Scientist: The target is a DUF427 domain-containing protein from an unclassified Novosphingobium, and the binder is a nanobody. Both are numbered sequentially along the chain shown, so the binder's numbers aren't a standard antibody scheme.
Target sequence: MRSSGFLTRPEYRIDLVPLPVVVQARTPSRLIAATRHALRLDEQNHEPVVYFPSASVDLTALVPMPGRTTHCPYKGDARYWALSEAPDVPVAWSYPQVYPEVAGIAGMIAFYAERIAVSL
Starting binder sequence: QVQLQESGGGLVQAGGSLRLSCAASGRTEVLGAMGWFRQAPGKEREFVAAIRLHTGKTKYVDSVKGRFTISRDNSKNTVYLEMNSLKPEDTAVYYCGALGLFVRNVGSLESVAYWGQGTQVTVSS

The predicted pose of the binder on its target:
């Protein structure tokens, strides 16, 4: 992994907050994910993002985008998925390996809320 | 299962100031924004001001810009509306509203998930 941004900015805030309620991710036609074990990630100067355990996600609805990756200095390298019916538009991402400060989201899946309706 | 407790309404002369408070309790981790809406006699409820709880970004209706300030204290799960230079046209019942994590338009009445009981603000001329 590349050097952690926390080495140069140890005060950078990311907090993981458990959501002990049912959280769902949906398209108009299908349920993509549901869990009582989601985490809300609160990042300094960002709106919150909800991460789903990978086991709670219906991966038959998704296709990986293997050529698409991005780097976050505080989370690691992201991998992406699209909906099976729209394989060129990313709707979800995951960090398979993460820095220790965000260990709780390793391998969890988050969705673009403008493309996948996330509800609590 | 979010409860909103409002306080701070009352009677004030034109040009005066009031500070409204709204404390949220219960499952506050599901909230993304809180704000104030008002309903004058004979009118529909309208958006006044809102604040995103995690970033502090604010939105105001044009008629209150420069006079009203919304703020938050996340340690108390409380938002405040400081109302200055009050006018008789500001007379209304003021309602606290709480909105979910993913609401894009915090000024939308339809997106408010939880309402407070309302507090009367009366501005005399």
């Amino acid at each position: 992994m590349r050097s952690s941004g926390f080495l140069t900015r140890p005060e950078y805030r990311i907090d993981l907050v458990p959501l002990p309620v049912v959280v769902q991710a949906r398209t108009p036609s299908r349920l993509i994910a549901a869990t009582r074990h989601a985490l809300r990630l609160d990042e300094q100067n960002h709106e919150p993002v909800v991460y789903f355990p990978s086991a709670s996600v219906d991966l038959t609805a998704l296709v990986p985008m293997p050529g698409r990756t991005t780097h976050c200095p505080y989370k690691g390298d992201a991998r992406y998925w699209a909906l099976s019916e729209a394989p060129d538009v990313p709707v979800a991402w995951s960090y398979p390996q993460v820095y220790p400060e965000v260990a709780g989201i390793a391998g969890m899946i988050a969705f673009y809320a403008e493309r996948i309706a996330v509800s609590l | 299962q979010v409860q909103l407790q409002e306080s701070g309404g009352g009677l004030v002369q034109a040009g005066g100031s009031l500070r409204l408070s709204c404390a949220a309790s219960g499952r506050t981790e599901v909230l993304g924004a809180m704000g104030w809406f008002r309903q004058a006699p004979g009118k529909e409820r309208e958006f006044v001001a809102a604040i995103r709880l995690h970033t502090g970004k604010t939105k105001y209706v044009d008629s209150v810009k420069g006079r009203f300030t919304i703020s938050r204290d996340n340690s108390k799960n409380t938002v405040y509306l400081e109302m200055n230079s009050l006018k008789p046209e500001d007379t209304a019942v003021y309602y606290c509203g709480a909105l979910g994590l993913f609401v894009r338009n915090v000024g939308s009445l339809e997106s408010v998930a939880y309402w407070g009981q309302g507090t009367q603000v009366t501005v005399s001329s």
What does the site look like?

Colleague: It is mostly greasy, with a few charged spots. On the target, V17, L19, P20, V21, P48, V50, V118 and L120 offer oily surface, while R40, D42, E47 and E114 carry charge. In the starting design, CDR1 uses R27 against V21, E29 against L19 and V30 against L120, and E29's backbone also hydrogen-bonds to R40. In CDR2, R52 forms a salt bridge with E47, T55 hydrogen-bonds to E47 and touches H46, and H54 rests on R40 and P48. In CDR3, L101 covers R40 and L120, and F102 covers V50, V118 and L120. All of this is computed: nobody has made or tested these binders, and every effect on binding is a prediction.

Scientist: Start in CDR2. Would you keep the T55Y variant or drop it?

Colleague: Drop it; binding is predicted to suffer. In the parent sequence, T55 is a small side chain that touches the target's H46 and E47 and hydrogen-bonds to E47. With Y55 the model no longer settles on a placement it can trust, so there are no new contacts to read. Tyrosine also has a hydroxyl, so its much greater size is the likelier problem. T55 stays.

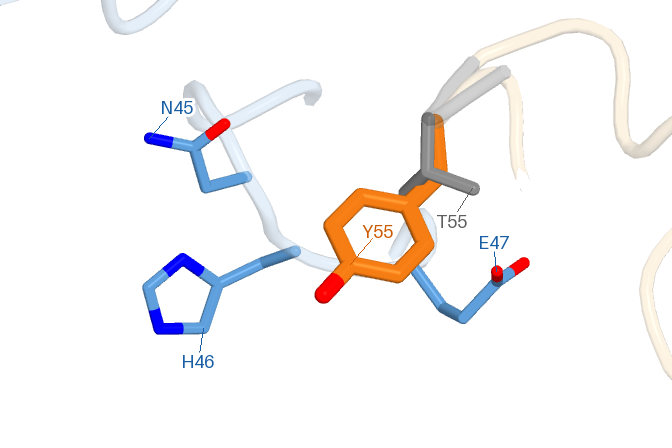
Close-up of T55Y, with the old side chain in gray, the new one in orange and the target's N45, H46 and E47 in blue. Here and below, any dashes link polar atoms that lie close in one sampled model; the text counts only contacts that most of the models share.

Scientist: Now CDR1. What happens to binding of the target when the binder carries E29V?

Colleague: Binding probably improves. E29 touches the target's L19, and its backbone hydrogen-bonds to R40. V29 keeps both and adds contact with V17. An uncharged, greasy side chain plausibly suits V17 and L19 better than a charged one. The backbone bond survives the swap, so it isn't what changes. V29 joins the parent sequence.

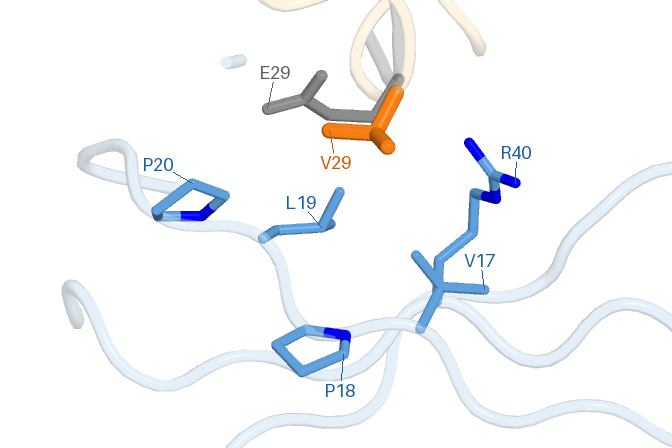
Close-up of E29V beside the target's V17, P18, L19, P20 and R40.

Scientist: Back to CDR2, then. Determine whether binding rises after H54M.

Colleague: No, the prediction is that it falls. H54 sits against the target's P48 in the parent sequence. M54 makes no lasting contact with the target, the whole binder shifts in the model, and neighbouring T55 loses its touch on H46. Methionine is greasy enough for a proline, so the swap's chemistry alone doesn't explain this; the lost contacts probably do. H54 stays.

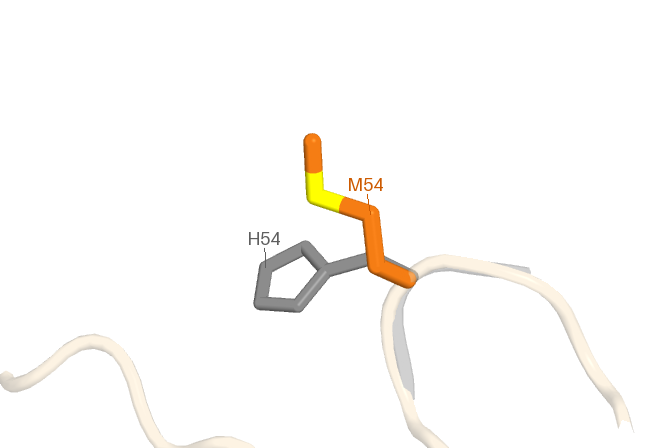
Close-up of H54M, with the old binder laid onto the new pose and no target residue close enough to be drawn.

Scientist: Here is a triple that spans CDR1 and CDR3. Characterise the binding outcome of V29W + F102Y + R104I.

Colleague: Impaired binding, as modelled. W29 keeps L19 and the backbone bond to R40, but trades V17 for P20. Y102's side chain gains a hydrogen bond to the backbone of the target's V50 and touches A113, yet gives up L120. R104 only grazes E114 to begin with, and I104 doesn't reach the target steadily. V30 also loses V21. The gains may simply not cover the losses, and with three swaps together none can be singled out. None is carried forward.

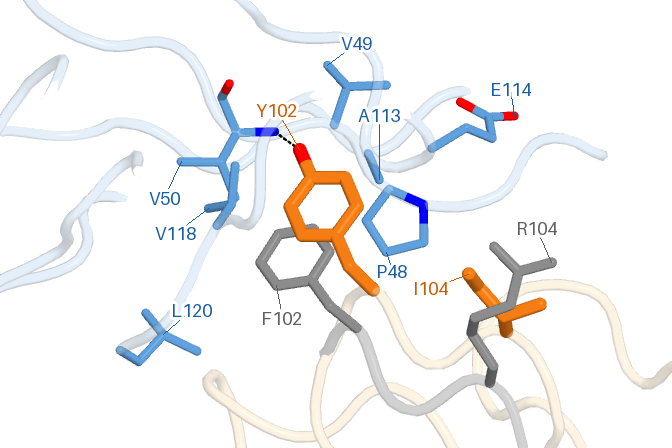
Close-up of F102Y and R104I from the triple variant, with the target's P48, V49, V50, A113, E114, V118 and L120.

Scientist: Take position 102 alone. Is the interaction with the target likely to be reinforced by F102M?

Colleague: Yes, likely reinforced. F102 lies against the target's V50, V118 and L120. M102 holds V50 and V118, and exchanges L120 for A113. Its neighbour L101 picks up L19 and P48. Methionine is still greasy but not aromatic, and that may let both residues share the oily surface better. M102 enters the parent sequence.

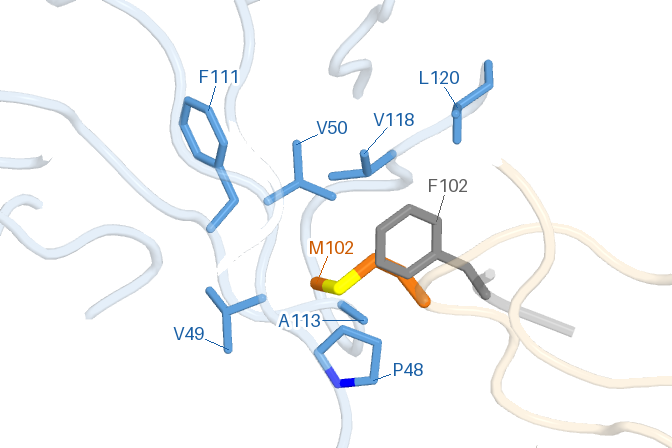
Close-up of F102M with the target's P48, V49, V50, F111, A113, V118 and L120.

Scientist: V30 in CDR1 is next. Would you keep the V30L variant or drop it?

Colleague: Drop it; predicted binding suffers. Yet L30 touches the same target residues as V30 did, V21 and L120. The one recorded loss is elsewhere, where L101 lets go of P48. That may contribute, but the contacts don't really explain the result. V30 stays.

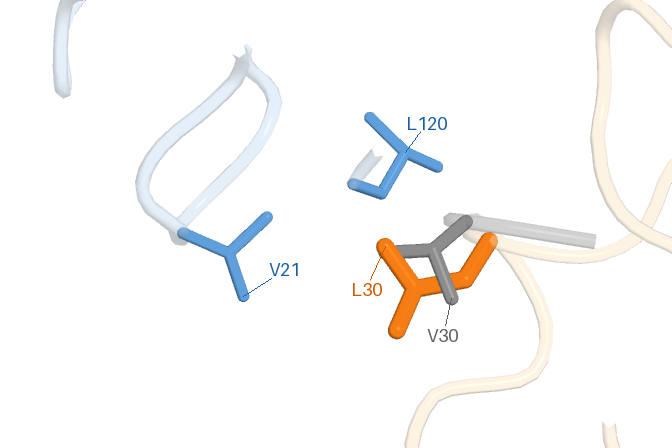
Close-up of V30L beside the target's V21 and L120.

Scientist: Another triple: what happens to binding of the target when the binder carries R52P + T55I + R104G?

Colleague: Binding probably deteriorates, and by a large margin. Before the swaps, R52 has its salt bridge with the target's E47, T55 hydrogen-bonds to that same glutamate, and R104 lies against A113 and E114. The model can't place the variant with any certainty. Proline, isoleucine and glycine can't replace arginine's charge or threonine's hydroxyl, so acidic E47 and E114 probably lose their partners. How the damage divides among the three is unknown. All three revert.

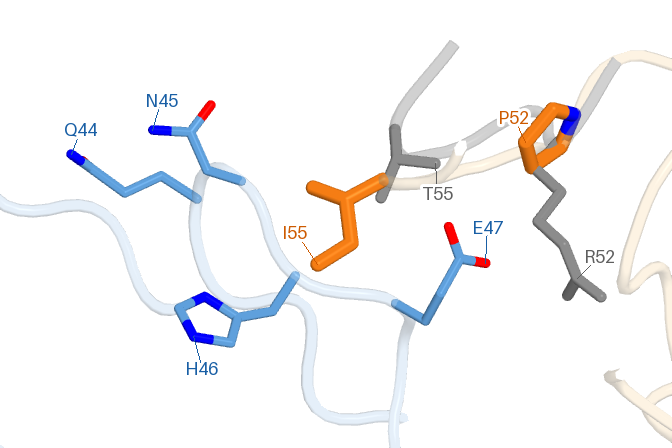
Close-up of R52P and T55I, with the variant laid onto the earlier design's pose near the target's Q44, N45, H46 and E47.

Scientist: Position 30 again, with an aromatic. Determine whether binding rises after V30F.

Colleague: No, it is expected to fall steeply. V30 touches V21 and L120 on the target; F30 leaves the model without a dependable arrangement. Phenylalanine is greasy too, so greasiness isn't what's missing. Its bulk is the probable fault. V30 remains.

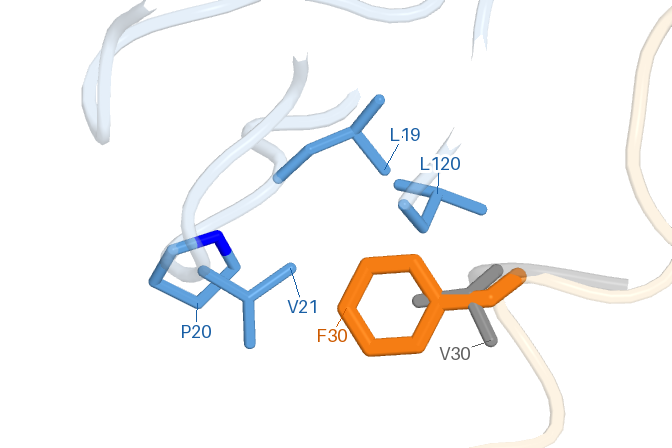
Close-up of V30F with the target's L19, P20, V21 and L120.

Scientist: W29 came up earlier in a group. Characterise the binding outcome of V29W by itself.

Colleague: Impaired binding, by prediction. W29 actually touches more of the target, namely L19, P20 and V21, and keeps the backbone bond to R40. But R27 loses its hydrogen bond to the backbone of P20 and its contact with V21, and V30 loses V21 as well. The large tryptophan probably takes over surface its neighbours were using. V29 stays.

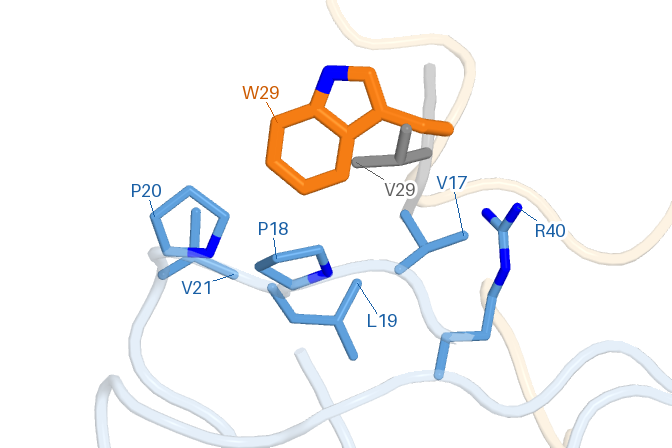
Close-up of V29W with the target's V17, P18, L19, P20, V21 and R40.

Scientist: Is the interaction with the target likely to be reinforced by V30T + T55K + L101S?

Colleague: No, likely undermined, and badly. In the parent sequence V30 covers V21 and L120, T55 serves H46 and E47, and L101 touches L19, R40, P48, V50 and L120. None of the replacements gets a reliable placement. Serine is small and polar where leucine covered a wide oily area, which may matter a good deal, but the three swaps can't be separated. None is kept.

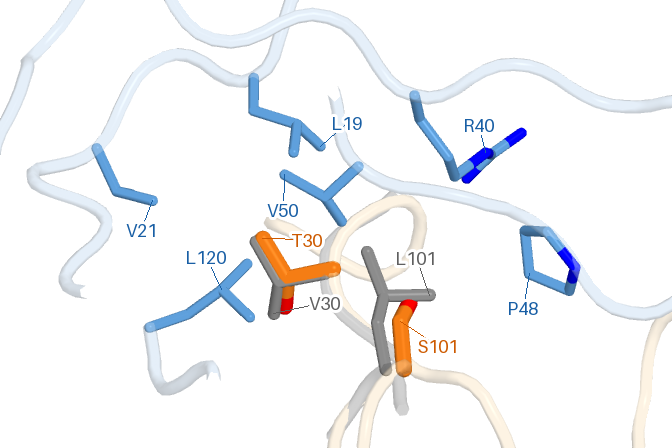
Close-up of V30T and L101S, with the variant laid onto the earlier design's pose near the target's L19, V21, R40, P48, V50 and L120.

Scientist: Would you keep the V29L variant or drop it?

Colleague: Drop it; binding is predicted to weaken. L29 keeps the backbone hydrogen bond to R40, just as V29 had it. Elsewhere R104 gains a salt bridge with the target's E114, while M102 loses A113. That mixed exchange doesn't account for the result. V29 stays.

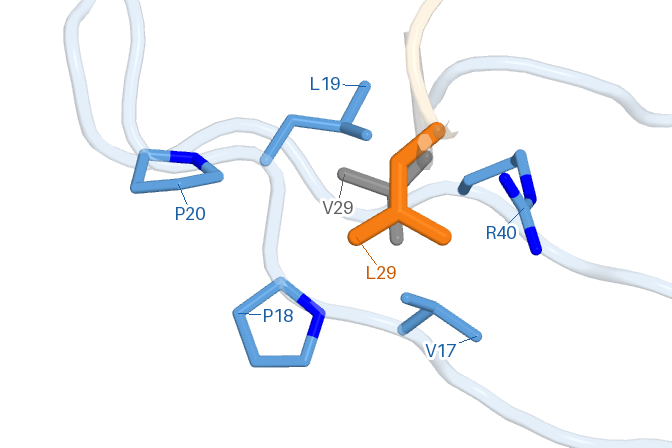
Close-up of V29L with the target's V17, P18, L19, P20 and R40.

Scientist: In CDR3, what happens to binding of the target when the binder carries G100D?

Colleague: Binding probably improves. G100 has no steady contact with the target, whereas D100 rests against L120. M102 gives up V50 and A113 in the same model, so the gain has a cost. Glycine has no side chain to offer, so simply having one here may help; the contacts don't show what the negative charge adds. D100 is carried forward.

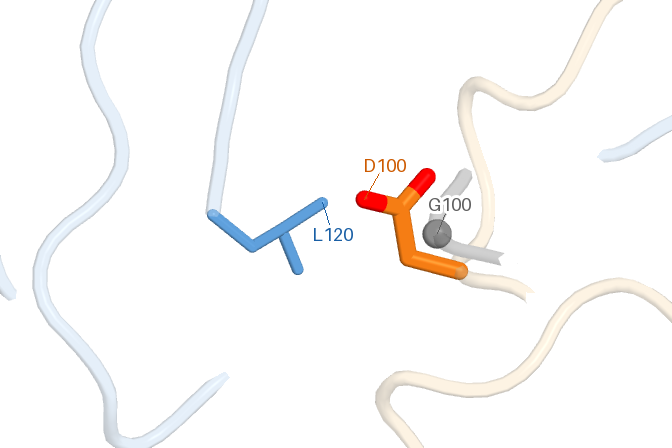
Close-up of G100D beside the target's L120.

Scientist: Determine whether binding rises after D100E + M102G + R104S.

Colleague: No, it falls far in the predictions. D100 touches L120, M102 touches V118 and R104 touches E114 beforehand; afterwards no trustworthy pose remains. G102 has no side chain to cover V118, and S104 has no charge to set against E114, so both are plausible contributors. Whether E100 harms anything by itself stays open. The parent sequence is unchanged.

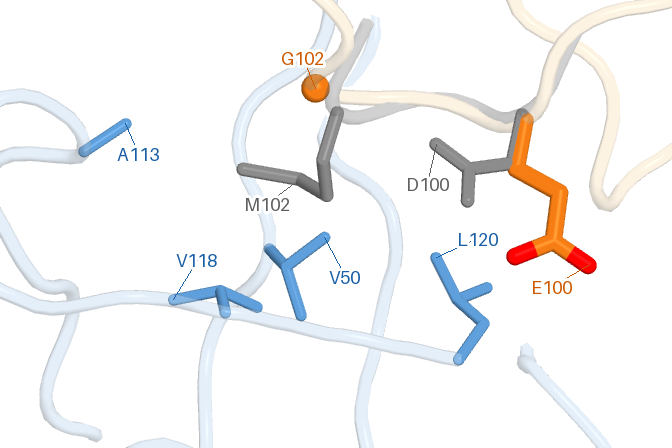
Close-up of D100E and M102G, with the variant laid onto the earlier design's pose near the target's V50, A113, V118 and L120.

Scientist: Characterise the binding outcome of V30L + H54N + R104K.

Colleague: Improved binding, as computed. L30 keeps V21 and L120. H54 touched R40 and P48; N54 still touches P48 and now hydrogen-bonds to the target's R40 and D42. K104 swaps R104's contact with E114 for a side-chain hydrogen bond to the backbone of A113. Around them, R27 moves from V21 to P20, V29 gains P20, and L31's backbone hydrogen-bonds to R40. The new polar bonds probably help, though credit can't be split. All three swaps join the parent sequence, including V30L, which fared worse alone in an earlier background.

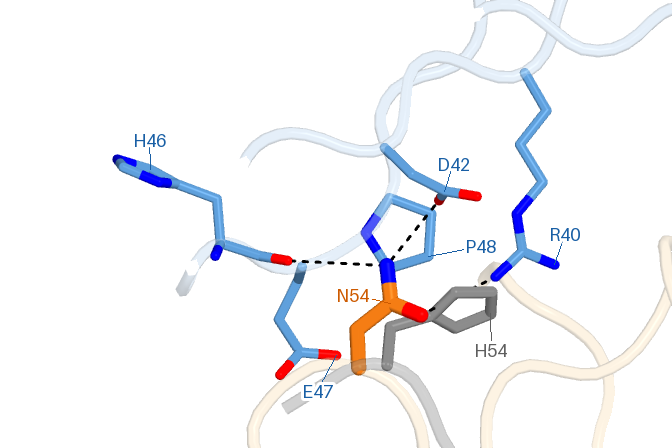
Close-up of H54N from the triple variant, with the target's R40, D42, H46, E47 and P48.

Scientist: Is the interaction with the target likely to be reinforced by L31R?

Colleague: No, likely undermined, and severely. L31 meets the target through its backbone bond to R40. With R31 the model finds no convincing pose. The swap puts a long, positive side chain near a target arginine, so repulsion is a reasonable suspicion. L31 stays.

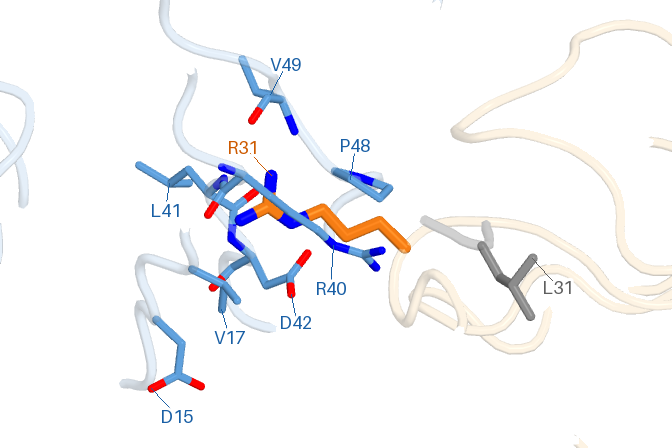
Close-up of L31R, with the variant laid onto the earlier design's pose near the target's D15, V17, R40, L41, D42, P48 and V49.

Scientist: So which design stands as the best overall?

Colleague: The one carrying E29V, V30L, H54N, G100D, F102M and R104K. It is predicted to bind far better than the starting design, with a confidently modelled interface.
Final binder sequence: QVQLQESGGGLVQAGGSLRLSCAASGRTVLLGAMGWFRQAPGKEREFVAAIRLNTGKTKYVDSVKGRFTISRDNSKNTVYLEMNSLKPEDTAVYYCGALDLMVKNVGSLESVAYWGQGTQVTVSS

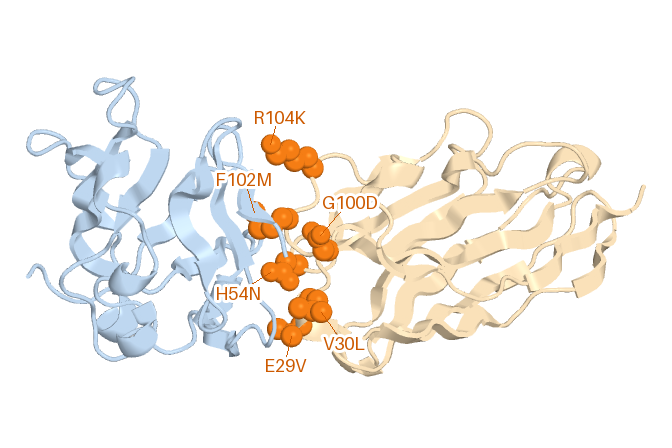
The whole final complex, with the target in pale blue, the binder in pale orange and the side chains that differ from the start as orange spheres.

Scientist: What does this target want from a binder?

Colleague: The predictions favor a compact, greasy CDR1. Position 29 does best with valine against V17, L19 and P20; glutamate, leucine and tryptophan all rank below it. Position 30 wants a modest aliphatic chain for V21 and L120: valine works, leucine works in the final combination, and phenylalanine is to be avoided. Leucine at 31 should not become arginine.

In CDR2, keep R52 for its salt bridge with E47 and the small, hydrogen-bonding T55 beside it. R52 was only changed within a group, so its own weight is uncertain, but T55Y fails alone. At 54, a polar asparagine that reaches R40 and D42 looks promising, though it arrived with two other swaps; methionine is disfavored.

In CDR3, L101 spans L19, R40, P48 and L120, and a greasy side chain seems right there, though serine was tried only in company. Position 102 favors methionine over phenylalanine, and position 100 favors aspartate over glycine. At 104, a positive side chain looks sensible near E114 and A113, with lysine's own share unproven. Above all, avoid extra bulk in CDR1: more contact at one residue can cost its neighbours theirs.